Interviewer: The target is a HicB family antitoxin of a type II toxin-antitoxin system, from a Flavobacteriales bacterium.

Target sequence: MKLTALIEKSEDGWFVGQLEEFPEVLSQGKTLSEVKSNLLDALSVLVDANRESVAFNNKGKTVIREQLEVV

Starting minibinder sequence: SERLRLPRVILRNHRAARYLVRTRGVNSEAEVAAYTNLFNELLIVAEKAGARDRVEGLLERALEVVANSEALEEVLEELVEVGEEIVEEQEAAE

All structures and binding outcomes here are computed predictions, not measurements.

How does the first candidate, N13S+R24Q+E41N, fare?

Designer: It is predicted to bind more weakly. Binder S13 keeps a hydrogen bond to the backbone of target L26 but loses the one to target E24. Binder Q24 gives up arginine's salt bridge with target E8, and N41 touches target A49 but no longer E52. The bridge from binder R3 to target D48 also goes, and the blame cannot be assigned to one mutation.

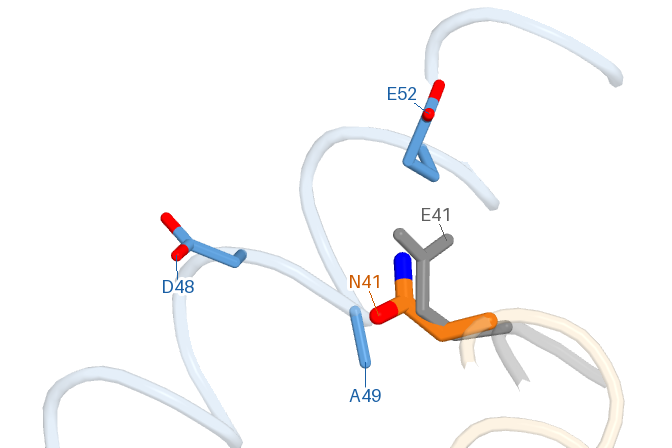
Binder E41N, with the old side chain gray, the new one orange, and target D48, A49 and E52 blue. Throughout, dashed lines are the polar contacts of just the one model drawn; the text counts only contacts that most of the models share.

Interviewer: What about R24Y+E31L+E41D?

Designer: Predicted affinity is much lower than for the starting design. Tyrosine cannot make the salt bridge to target E8, and aspartate keeps a negative charge where binder E41 lies near target E52. Binder E31 only grazes the target. The candidate has no reliable placement, so these are just possible causes.

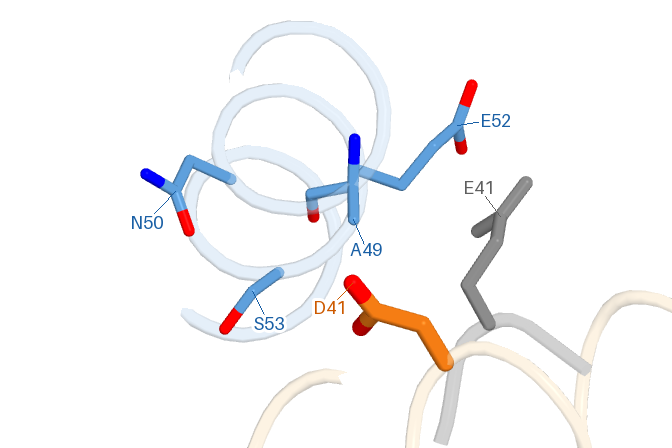
Binder E41D laid onto the earlier design's pose, near target A49, N50, E52 and S53.

Interviewer: And R12A+A30S+N37I?

Designer: Predicted binding is weaker. Binder R12 normally lies against target Q28 and N38 and pairs with target D41, while binder N37 hydrogen-bonds to target N50 and A30 hardly reaches the target. Alanine and isoleucine lack those polar groups, which may explain the loss, though the new arrangement is uncertain.

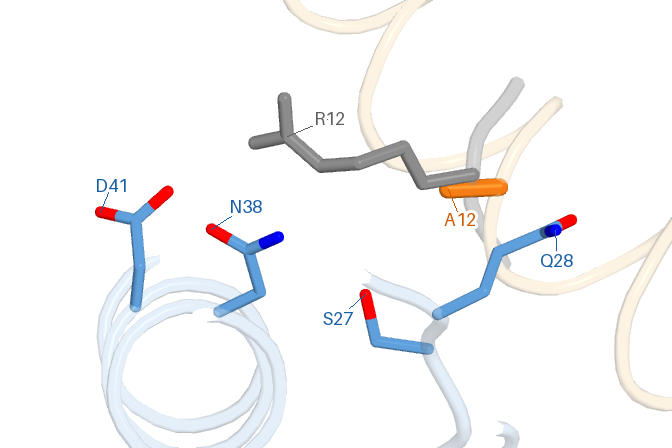
Binder R12A beside target S27, Q28, N38 and D41.

Interviewer: What does N13S do alone?

Designer: It is predicted to be harmless, with no gain, so the starting design stays. The shorter serine still bonds to the backbone of target L26. The bond to target E24's backbone and the bridge from binder R3 to target D48 disappear again, suggesting that both are dispensable.

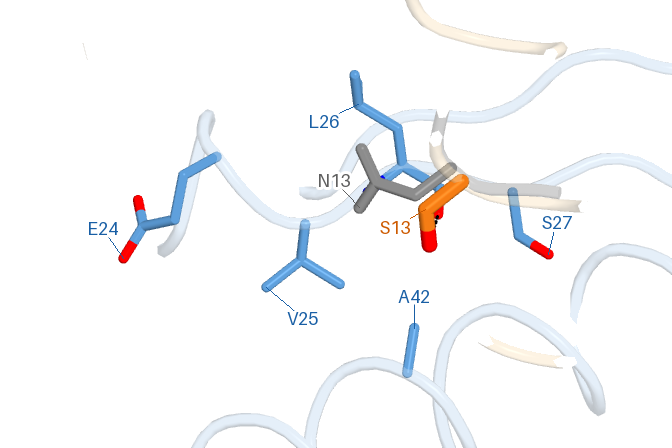
Binder N13S with target E24, V25, L26 and S27.

Interviewer: How about E41L+A71E+I86L?

Designer: Predicted affinity increases, making this the best design so far. Leucine removes the negative charge near target E52 and rests against target D48 and A49. Binder N37 and L38 also gain contact with target A49, and binder I44 with target E52. A nonpolar side chain plausibly suits this acidic helix better than glutamate, but the other two mutations, in helix 4 and without lasting target contact, may contribute too.

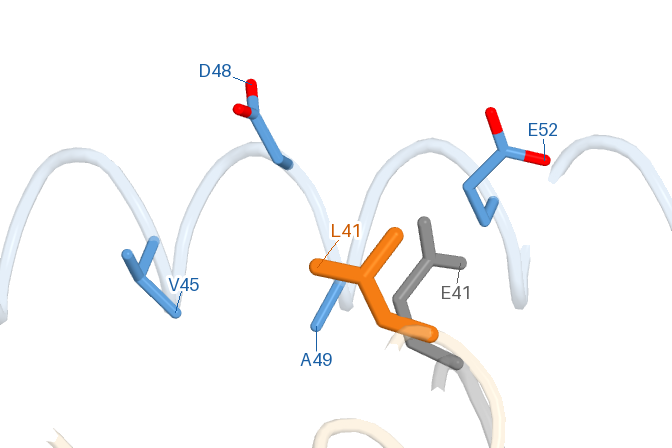
Binder E41L against target V45, D48, A49 and E52.

Interviewer: With those three carried forward, what does A16M do?

Designer: It is predicted to be very harmful. Binder A16, in helix 1, sits against target strand residues L26 and S27. No convincing complex emerges with methionine, probably because there is too little room for it.

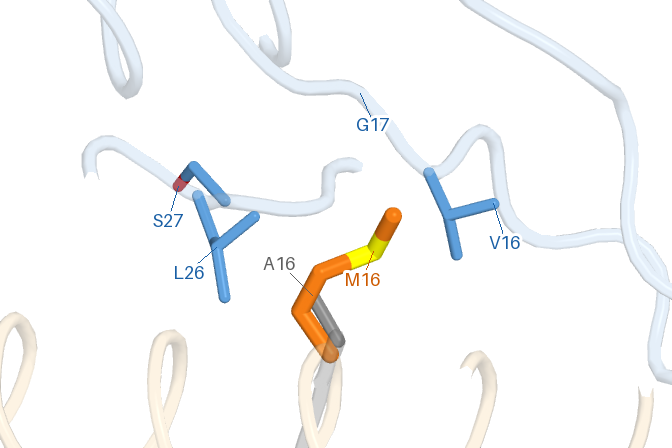
Binder A16M near target V16, G17, L26 and S27.

Interviewer: What happens with L41V?

Designer: Predicted affinity decreases sharply. Valine touches target A49 and E52 instead of D48 and A49, while binder N37, L38 and I44 lose contacts with target A49, L46 and E52, respectively. Being hydrophobic is apparently not enough: the shorter, beta-branched side chain may fit poorly and support helix 2 less well.

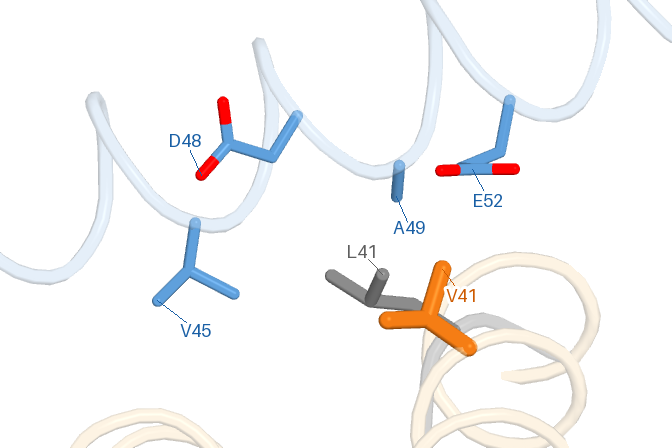
Binder L41V with target V45, D48, A49 and E52.

Interviewer: And the candidate R12L+A16I+L38Y?

Designer: It is predicted to bind far more weakly. It removes the charge that pairs with target D41, adds bulk beside target L26 and S27, and puts a large ring where binder L38 meets target V45, L46 and A49. Any of these could matter, and the modelled complex is too uncertain to say which.

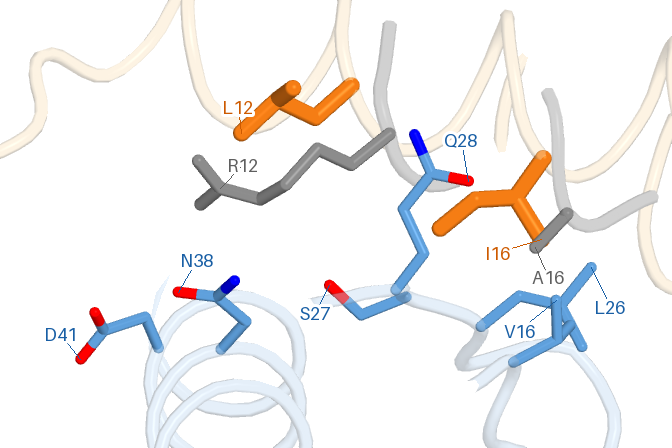
Binder R12L+A16I near target L26, S27, Q28, N38 and D41.

Interviewer: What comes of R24L?

Designer: Predicted binding is much weaker. Leucine cannot pair with target E8 as arginine does, and the binder finds no dependable position. The cause could be the missing bridge or a greasy side chain at a polar site.

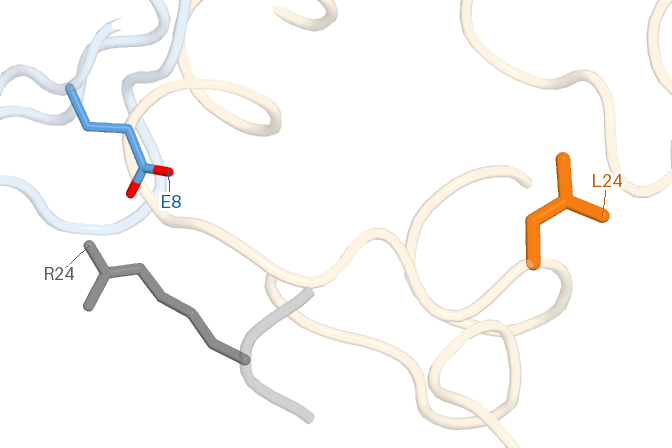
Binder R24L laid onto the earlier design's pose, beside target E8.

Interviewer: How does R15E+L41N+R52Y compare?

Designer: Predicted affinity is about the same, so it is not kept. The binder shifts, with its E15 hydrogen-bonding to target Q28 and its N41 to target N50, while Y52 stays off the interface. Binder R5 gains target D41 and S44, but other contacts go, including binder R3 with target D48. The gains may offset the losses.

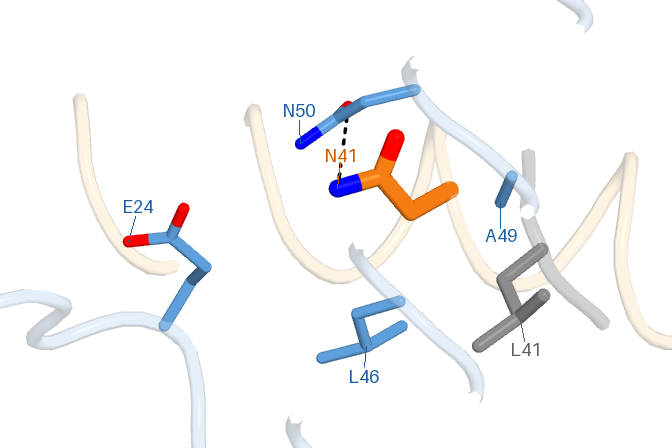
Binder L41N, with the old binder laid onto the new pose, near target E24, L46, A49 and N50.

Interviewer: What about L20I+R24F+A34D?

Designer: Together they are predicted to be very harmful. Isoleucine reshapes the side chain that meets target V16, phenylalanine cannot bridge to target E8, and aspartate puts a charge where alanine brushes target L46. Without a trustworthy structure, their effects cannot be separated.

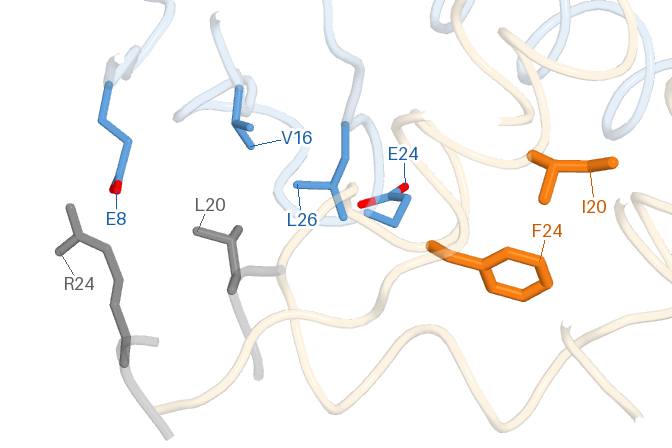
Binder L20I+R24F laid onto the earlier design's pose, near target E8, V16, E24 and L26.

Interviewer: And P7L?

Designer: This candidate is predicted to bind much more tightly and becomes the best design so far. Neither side chain holds a contact with the target, so the effect looks indirect. Proline disrupts helical hydrogen bonding, and leucine may steady helix 1. The binder shifts: its R5 bridges to target D41, its L20 reaches target L26 and its A34 meets target P23. Binder R3, N13 and N37 let go of target D48, E24 and A49, respectively.

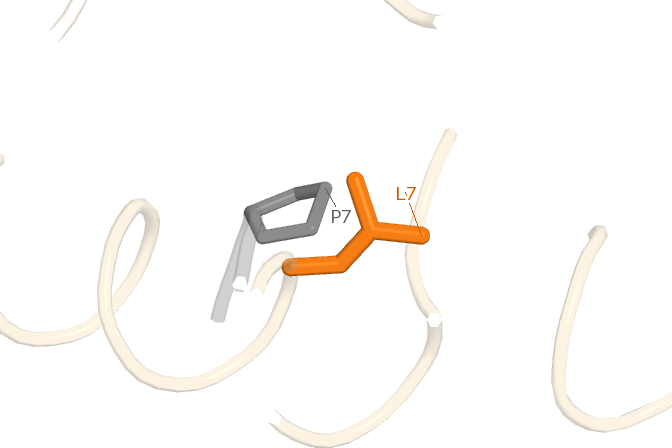
Binder P7L, with no target residue close enough to be drawn.

Interviewer: Building on that, what does L20M+R52Y+A67E do?

Designer: Predicted binding is essentially unchanged, and the mutations are dropped. Methionine keeps leucine's contacts with target V16 and L26 and adds Q18, while the other two do not engage the target. Binder L38 gains target E24 and binder R12 loses target Q28, with no apparent net benefit.

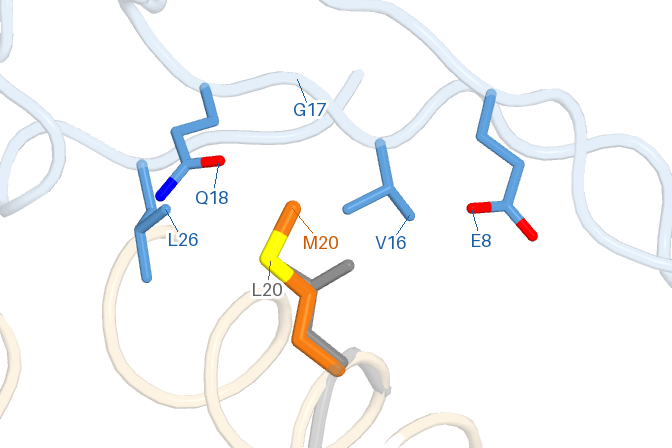
Binder L20M against target V16, Q18 and L26.

Interviewer: How does H14V+N37Q+L43K fare?

Designer: Predicted affinity is higher, so this is now the best design so far. Binder N37, which by now hydrogen-bonds to target E24, becomes a glutamine that simply leans against it. Binder R5 gains a hydrogen bond to target S44, and binder R12 leaves target Q28. Positions 14 and 43 make no consistent target contact. The contacts do not clearly explain the gain, and no single mutation can take credit.

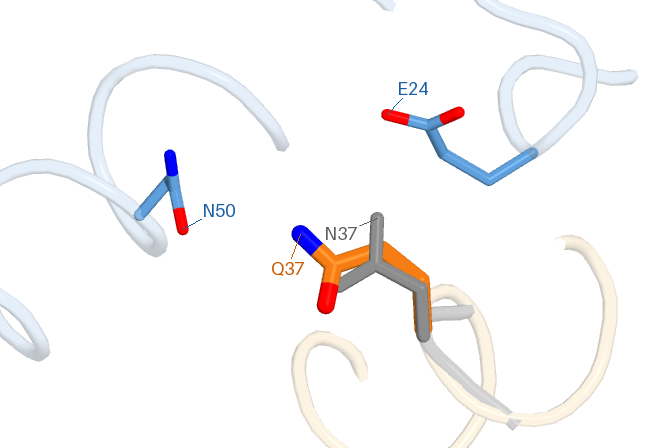
Binder N37Q with target E24 and N50.

Interviewer: On that design, what does A16R do?

Designer: Predicted affinity decreases steeply. Long, charged arginine replaces the methyl group against target L26 and S27, and the binder cannot be placed reliably. As with methionine and possibly isoleucine, crowding is the likely reason.

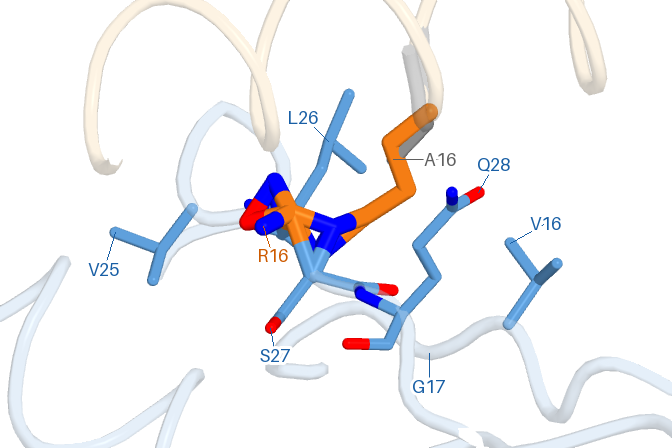
Binder A16R near target V16, L26, S27 and Q28.

Interviewer: And R24Q by itself?

Designer: It is predicted to be harmless but no help, so R24 stays. Glutamine loses the salt bridge to target E8, which therefore seems optional in this design. Leucine's penalty may instead reflect its nonpolar character, although that mutation sits in an earlier design that could depend more on the bridge.

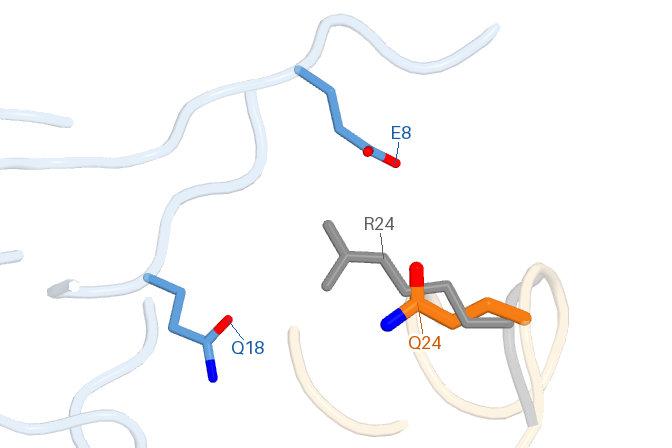
Binder R24Q beside target E8 and Q18.

Interviewer: Which design is best overall?

Designer: The one carrying P7L+H14V+N37Q+E41L+L43K+A71E+I86L. It is predicted to bind much more tightly than the start, with a confidently modelled interface.

Its sequence: SERLRLLRVILRNVRAARYLVRTRGVNSEAEVAAYTQLFNLLKIVAEKAGARDRVEGLLERALEVVANSEELEEVLEELVEVGEELVEEQEAAE

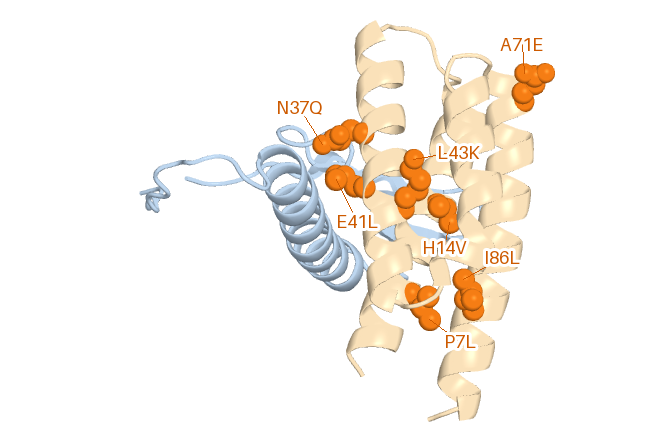
The whole final complex, with the target pale blue, the binder pale orange and side chains that differ from the start as orange spheres.

Interviewer: So what does this target want from a binder?

Designer: The predictions favor two helices with nonpolar contacts edged by polar ones. On helix 1, binder L6 and V9 cover target V45, a small A16 fits against target L26 and S27, and L20 meets target V16 and L26. Binder Y19 lies on the same sheet and hydrogen-bonds to target E8. Position 13 suits asparagine or serine, bonding to the backbone of target L26. On helix 2, binder L41 meets target L46, A49 and N50, and binder I44 meets target A49, E52 and S53. Around these, binder R5, R24 and K48 pair with target D41, E8 and E52, and binder R12 hydrogen-bonds to target N38. Several of these positions are never varied, so their roles rest on the modelled structure alone.

The predictions also favor leucine over proline at binder position 7, and arginine or glutamine at 24. They argue against bulk at 16, hydrophobic side chains at 24, valine at 41 and, less certainly, an acidic residue at 41.